The target is a STAS domain-containing protein from the Bacteroidota/Chlorobiota group. Its site is a largely helical surface with a hydrophobic middle, basic residues along one edge and a histidine-bearing loop along another.

Target sequence: MMVSHQNAKAASIQLGTNVLGGADAVEFSTLVRELGDKGVTTLVIDMSNVQIMNSSGLGMLVASLSTMRKFGGTVKFAAVPEKVQTLLTMTHLNSVFQMYPTTQEALDSQ

The starting design is a helical minibinder of 81 residues: PSEEEILIVNLIIDIADALEESGDSPEEIKEELKEIIDIQLDSIKKSGDSDEELIELLEKMLKILNSDDDNYIDKFKDLIN

The binder's first helix lies across the target from Met90 and Thr91 to Val62 and Ala63, while its second runs from the target's Arg69 and Lys70 to the His92 loop. Each mutant is made from the best design so far, the current lead, and compared with it. All structures and outcomes here are computed predictions, untested by experiment.

The first substitution, E21K, reverses a charge in helix 1, where the glutamate rests against the target's Val26. With E21K in place, predicted binding stays level. The lysine lies against Val26 too, so the sign of the charge seems to matter little here. The starting design remains the lead.

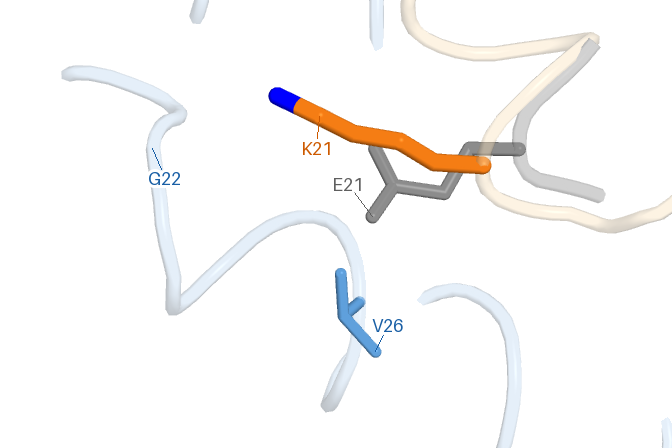
E21K beside target Gly22 and Val26, with the old side chain in gray, the new one in orange and target residues in blue. These views use one predicted model apiece and draw its polar contacts as dashes; only those that persist from model to model count as bonds in the text.

Q40L replaces a helix 2 glutamine that hydrogen-bonds to the backbone of target Thr91 and leans on His92 and Leu93. With Q40L, the modelled binder may well bind the target less avidly, so Gln40 stays. Leucine still meets His92 and Leu93 but cannot make the hydrogen bond. Elsewhere, binder Ser22 gains a hydrogen bond to target Arg33, but binder Leu11 loses some packing and Glu28 its salt bridge to target Lys70. The branched side chain may seat poorly against the loop.

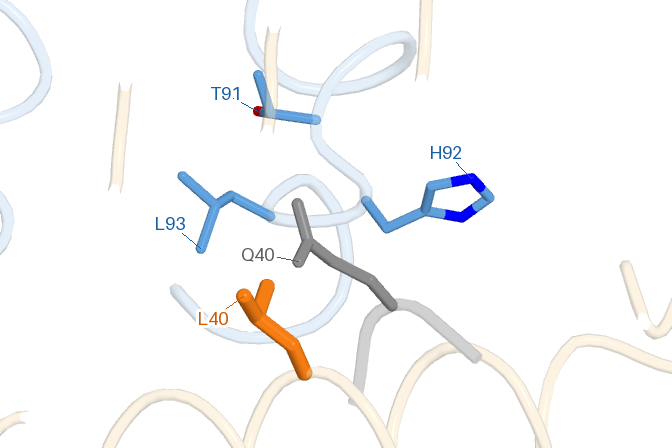
Q40L with target Thr91, His92 and Leu93.

E4Q neutralizes a glutamate near the start of helix 1 that hydrogen-bonds to target His92. In silico, this mutant's affinity improves over the current lead, and E4Q is carried forward. The glutamine bonds instead to the backbone of target Met90. An amide can donate a hydrogen bond to a backbone carbonyl, which a carboxylate cannot, and that probably explains the gain.

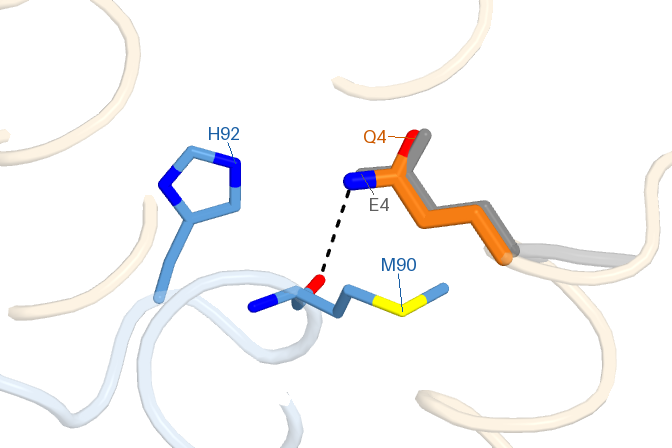
E4Q with target Met90 and His92.

Q40M returns to the glutamine that bonds to the target's Thr91 backbone. With Q40M in place, computed binding holds steady, and the lead keeps Gln40. Methionine preserves the packing against target His92 and Leu93, and binder Glu32 picks up a salt bridge to target Lys70. The hydrogen bond thus looks dispensable: a flexible, unbranched chain may follow glutamine's path better than leucine does.

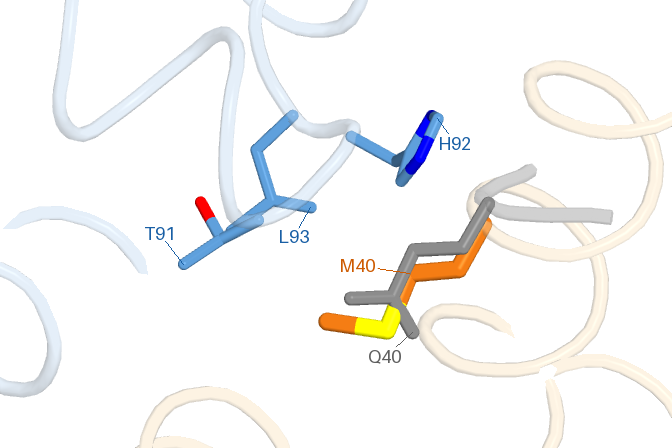
Q40M beside target Thr91, His92 and Leu93.

L54T alters a helix 3 leucine that only grazes target His92. The prediction is that this mutant may well bind less avidly, and it is set aside. Threonine is just as peripheral, but binder Ser43 loses its hydrogen bond and packing with His92, even as Gln4 gains a bond to that histidine. Leu54 may act indirectly, by supporting the end of helix 2.

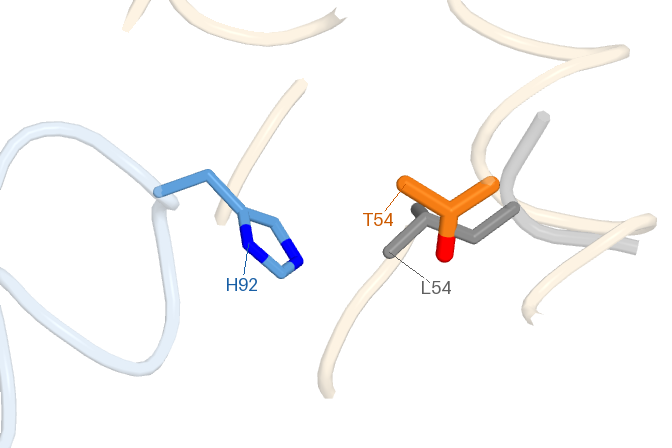
L54T with target His92.

I15W puts the largest side chain in place of a helix 1 isoleucine that sits on target Gly59 and Val62. Computed affinity declines steeply relative to the current lead, which keeps Ile15. The tryptophan also reaches target Leu58, Leu93 and Phe97, but its neighbours pay for it: binder Leu7 leaves target Met90, Leu11 leaves Leu58, and Asp14 loses the Ser56 backbone. The ring probably wedges helix 1 out of its close fit.

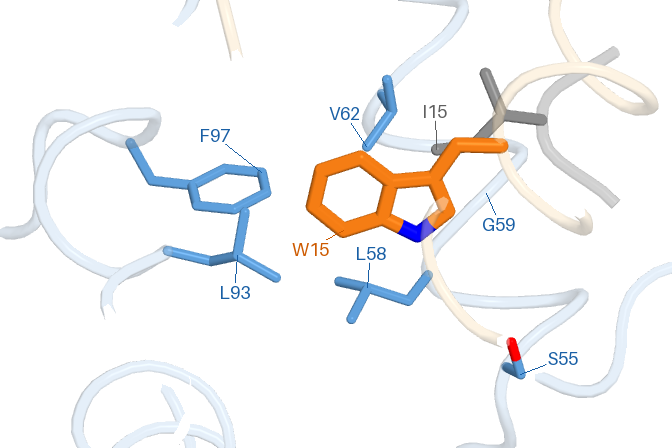
I15W among target Ser55, Leu58, Gly59, Val62, Leu93 and Phe97.

I44A trims a helix 2 isoleucine that lies against target His92. With I44A in place, predicted binding rises, and this mutant becomes the lead. Alanine still touches His92, and binder Glu32 gains a salt bridge to target Lys70. A methyl group seems to be enough here, and shedding the bulk may let helix 2 settle more comfortably.

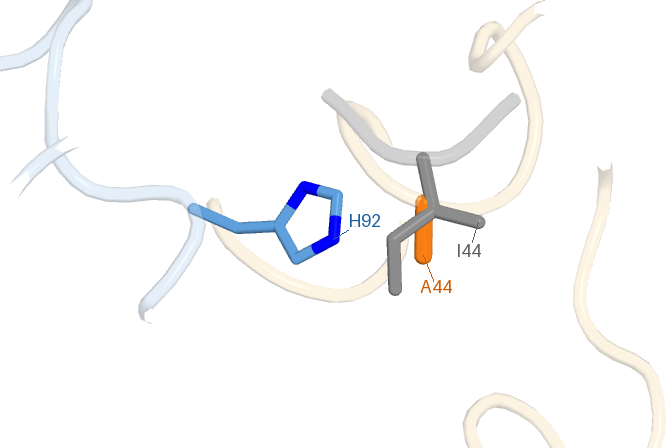
I44A beside target His92.

L19Y enlarges the helix 1 leucine that covers target Ala63. With L19Y, the modelled binder may well hold the target less tightly, so Leu19 is retained. Tyrosine keeps Ala63 and extends to target Ser66, and the contacts alone do not explain the loss. The rigid ring may simply fit less well.

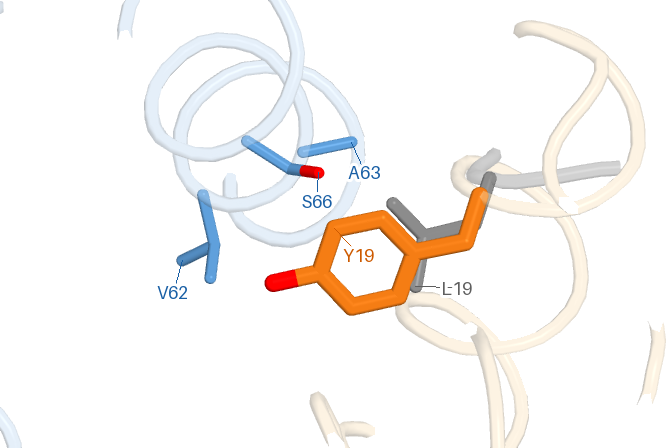
L19Y with target Val62, Ala63 and Ser66.

D14S shortens a helix 1 aspartate that hydrogen-bonds to target Ser55 and Ser56, including the latter's backbone. In silico, affinity is on par with the current lead, which is unchanged. The serine merely brushes those residues and Gly59. Perhaps the aspartate's bonds only just repay the cost of stripping water from its charge.

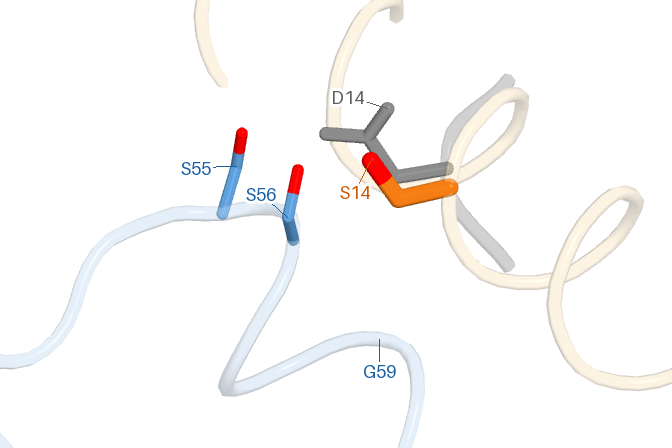
D14S with target Ser55, Ser56 and Gly59.

E21A cuts back a glutamate that, in the current lead, only skims target Val26 and Ser29. With E21A in place, binding is predicted to stay level, and Glu21 remains. Alanine has just a glancing contact with Ser29. Taken with the lysine mutant, this suggests a rim position that contributes little.

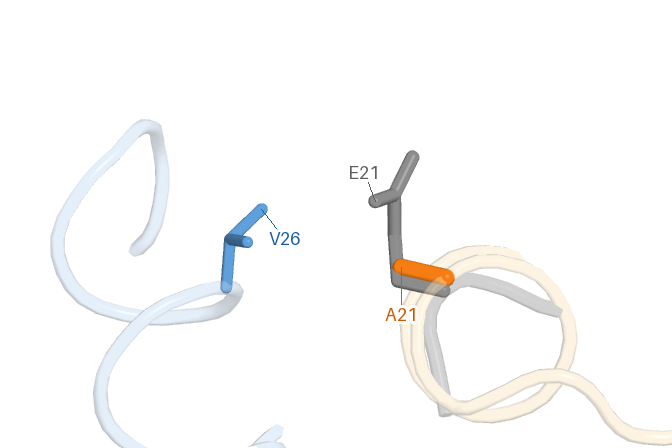
E21A beside target Val26.

S43Y places an aromatic ring near the end of helix 2, where the serine hydrogen-bonds to target His92 and lies against it. With S43Y, the binder is expected to bind far less avidly, and the lead keeps Ser43. Tyrosine touches target His92 and Asn94, and binder Leu54 now presses on His92 as well, but the hydrogen bond is gone. The ring is probably too bulky for a spot where a short hydroxyl side chain meets the histidine neatly.

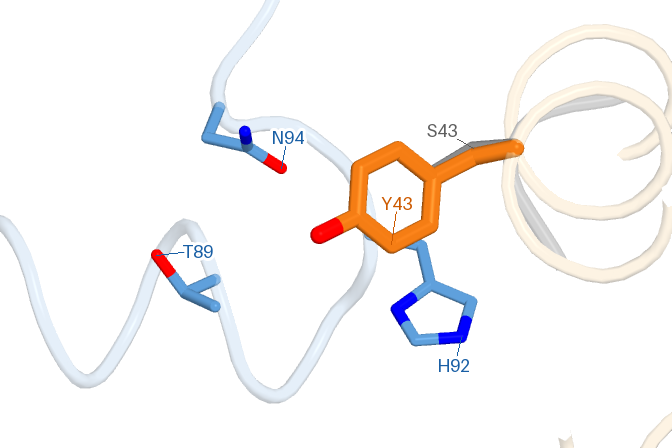
S43Y with target Thr89, His92 and Asn94.

D24E lengthens the aspartate in the loop between helices 1 and 2, which forms a salt bridge with target Lys70. In silico, the mutant's affinity matches that of the current lead, and the substitution is not adopted. Glutamate keeps the bridge and adds some packing against the lysine, whose flexibility presumably accommodates either length of acid.

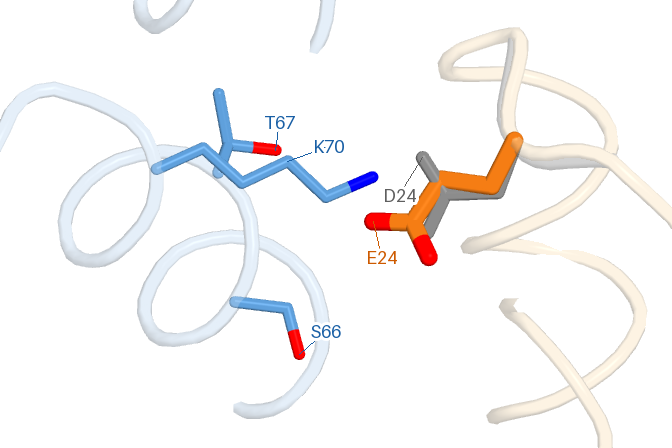
D24E with target Ser66, Thr67 and Lys70.

E32F puts an aromatic ring in helix 2, replacing a glutamate that hydrogen-bonds to target Ser66 and pairs with Lys70. With E32F in place, computed binding rises, and it joins E4Q and I44A in the lead. Phenylalanine lies against target Val62 and Ser66, while binder Asp24 takes up a hydrogen bond to Ser66. The likely gain is a wider hydrophobic patch, with nearby binder acids still satisfying the target's polar groups.

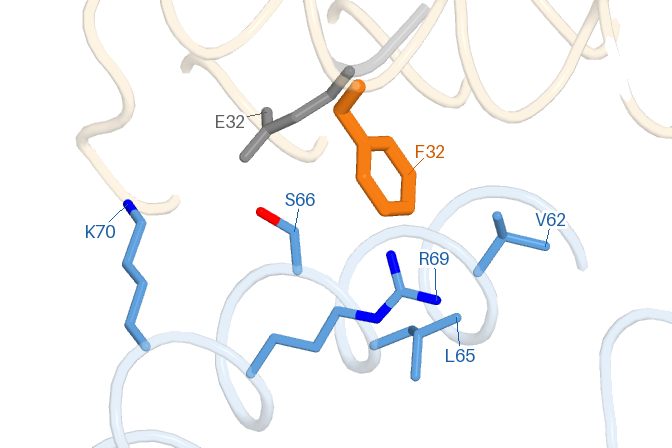
E32F among target Val62, Leu65, Ser66, Arg69 and Lys70.

S22D adds a charge at the end of helix 1, where the serine makes only faint contact with target Ser29, Arg33 and Thr67. With S22D, the modelled binder may well bind just as before, and Ser22 stays. The aspartate hydrogen-bonds to Ser29 and Thr67 and forms a salt bridge with Arg33, but binder Glu21 lets go of target Val26, and Asp24 loses its bond to Ser66. The new bonds may barely outweigh those the same groups would make with water.

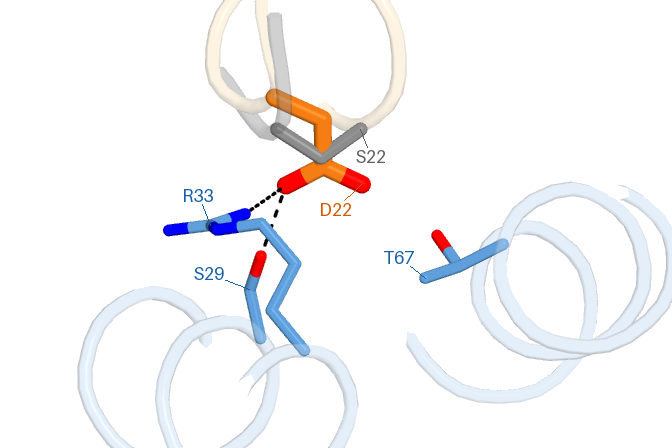
S22D with target Ser29, Arg33 and Thr67.

D17Q removes a charge from a helix 1 position with no persistent target contact. Its computed affinity is on par with the current lead, and it is not taken forward. Glutamine finds no steady partner either. The same binder Glu21 and Asp24 contacts lapse as in S22D, which suggests that they, and the polar contacts that replaced them there, are worth little.

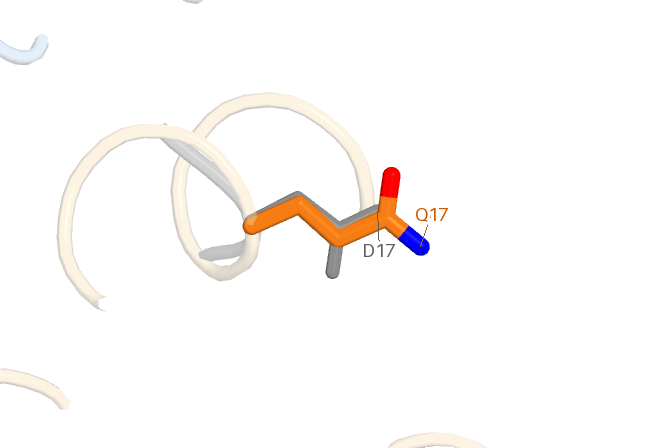
D17Q, with no target residue near enough to be drawn.

I36R swaps a helix 2 isoleucine resting on target Val62 for a long, basic side chain. With I36R in place, predicted binding falls sharply, so Ile36 is kept. The arginine gives up the Val62 contact and comes close to target Arg69. Charge repulsion probably compounds the loss of hydrophobic packing.

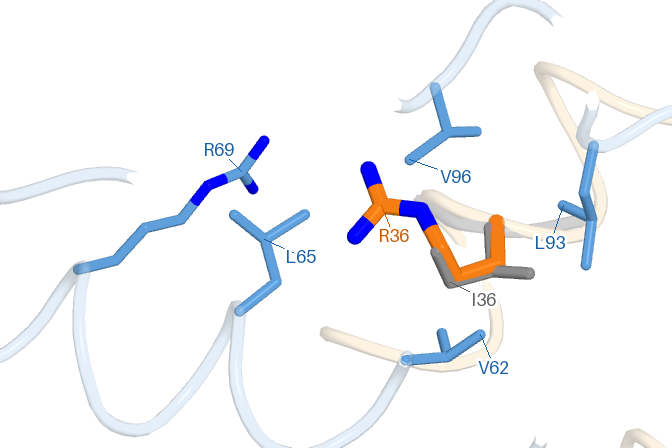
I36R among target Val62, Leu65, Arg69, Leu93 and Val96.

A44D introduces an acid at the helix 2 alanine that touches target His92. With A44D, the binder is predicted to bind far less avidly, and Ala44 remains. The aspartate hydrogen-bonds to His92, but the pose shifts: binder Ile8, Ile36 and Gln40 find new contacts along the target's loop, while binder Leu7 comes away from target Leu87 and Thr91, and Leu11 from target Ser55. Since both alanine and the larger isoleucine do better, the charge is a likelier culprit than size, and accommodating it seems to cost helix 1 its packing.

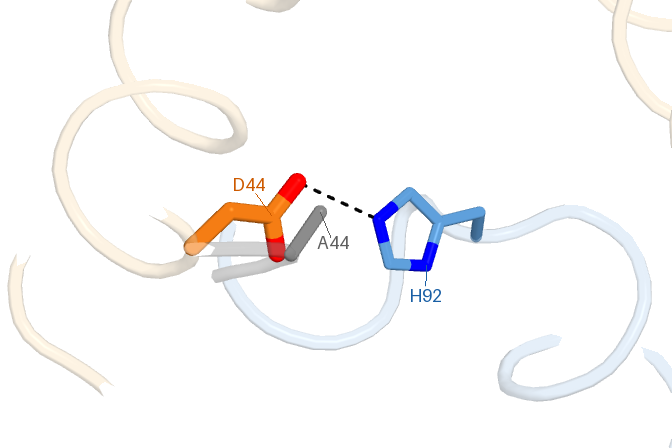
A44D beside target His92, with the old binder laid onto the new pose.

The best design overall is E4Q+I44A+E32F. It is predicted to bind far better than the starting design, and its interface is modelled with confidence.

Final sequence: PSEQEILIVNLIIDIADALEESGDSPEEIKEFLKEIIDIQLDSAKKSGDSDEELIELLEKMLKILNSDDDNYIDKFKDLIN

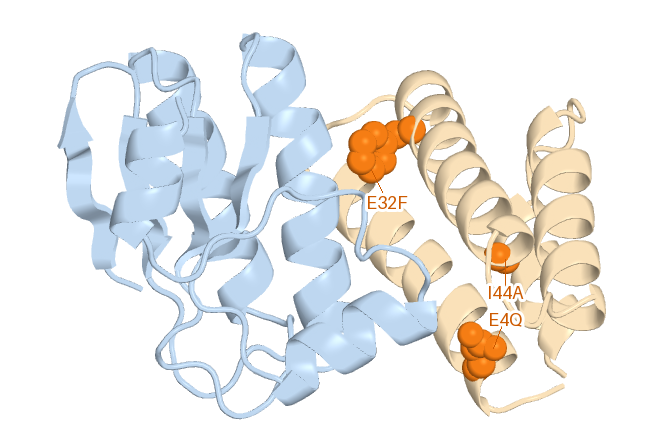
The whole final complex, with the target in pale blue, the binder in pale orange and the side chains of E4Q+I44A+E32F as orange spheres.

Against this target, the predictions favor a closely fitted hydrophobic centre. Binder Leu7, Ile8 and Leu11 cover the patch formed by target Leu58, Leu87, Met90, Thr91 and Leu93, while binder Ile15, Leu19, Phe32 and Ile36 close over target Gly59, Val62 and Ala63. Position 32 benefits from an aromatic ring, whereas 15, 19 and 36 do best, among the residues tried, with medium-sized aliphatic side chains. Around the target's His92 loop, the preference is for neutral residues: an amide at binder position 4 to reach the Met90 backbone, unbranched glutamine or methionine at 40, serine at 43 and alanine at 44, with Leu54 kept nearby. Binder acids at 24, 28 and 35 complement target Lys70 and Arg69, and positions 14, 17, 21 and 22 tolerate the changes tried without gaining from them. The things to avoid are bulky rings at 15, 19 and 43, leucine at 40, a positive charge at 36 and a negative one at 44.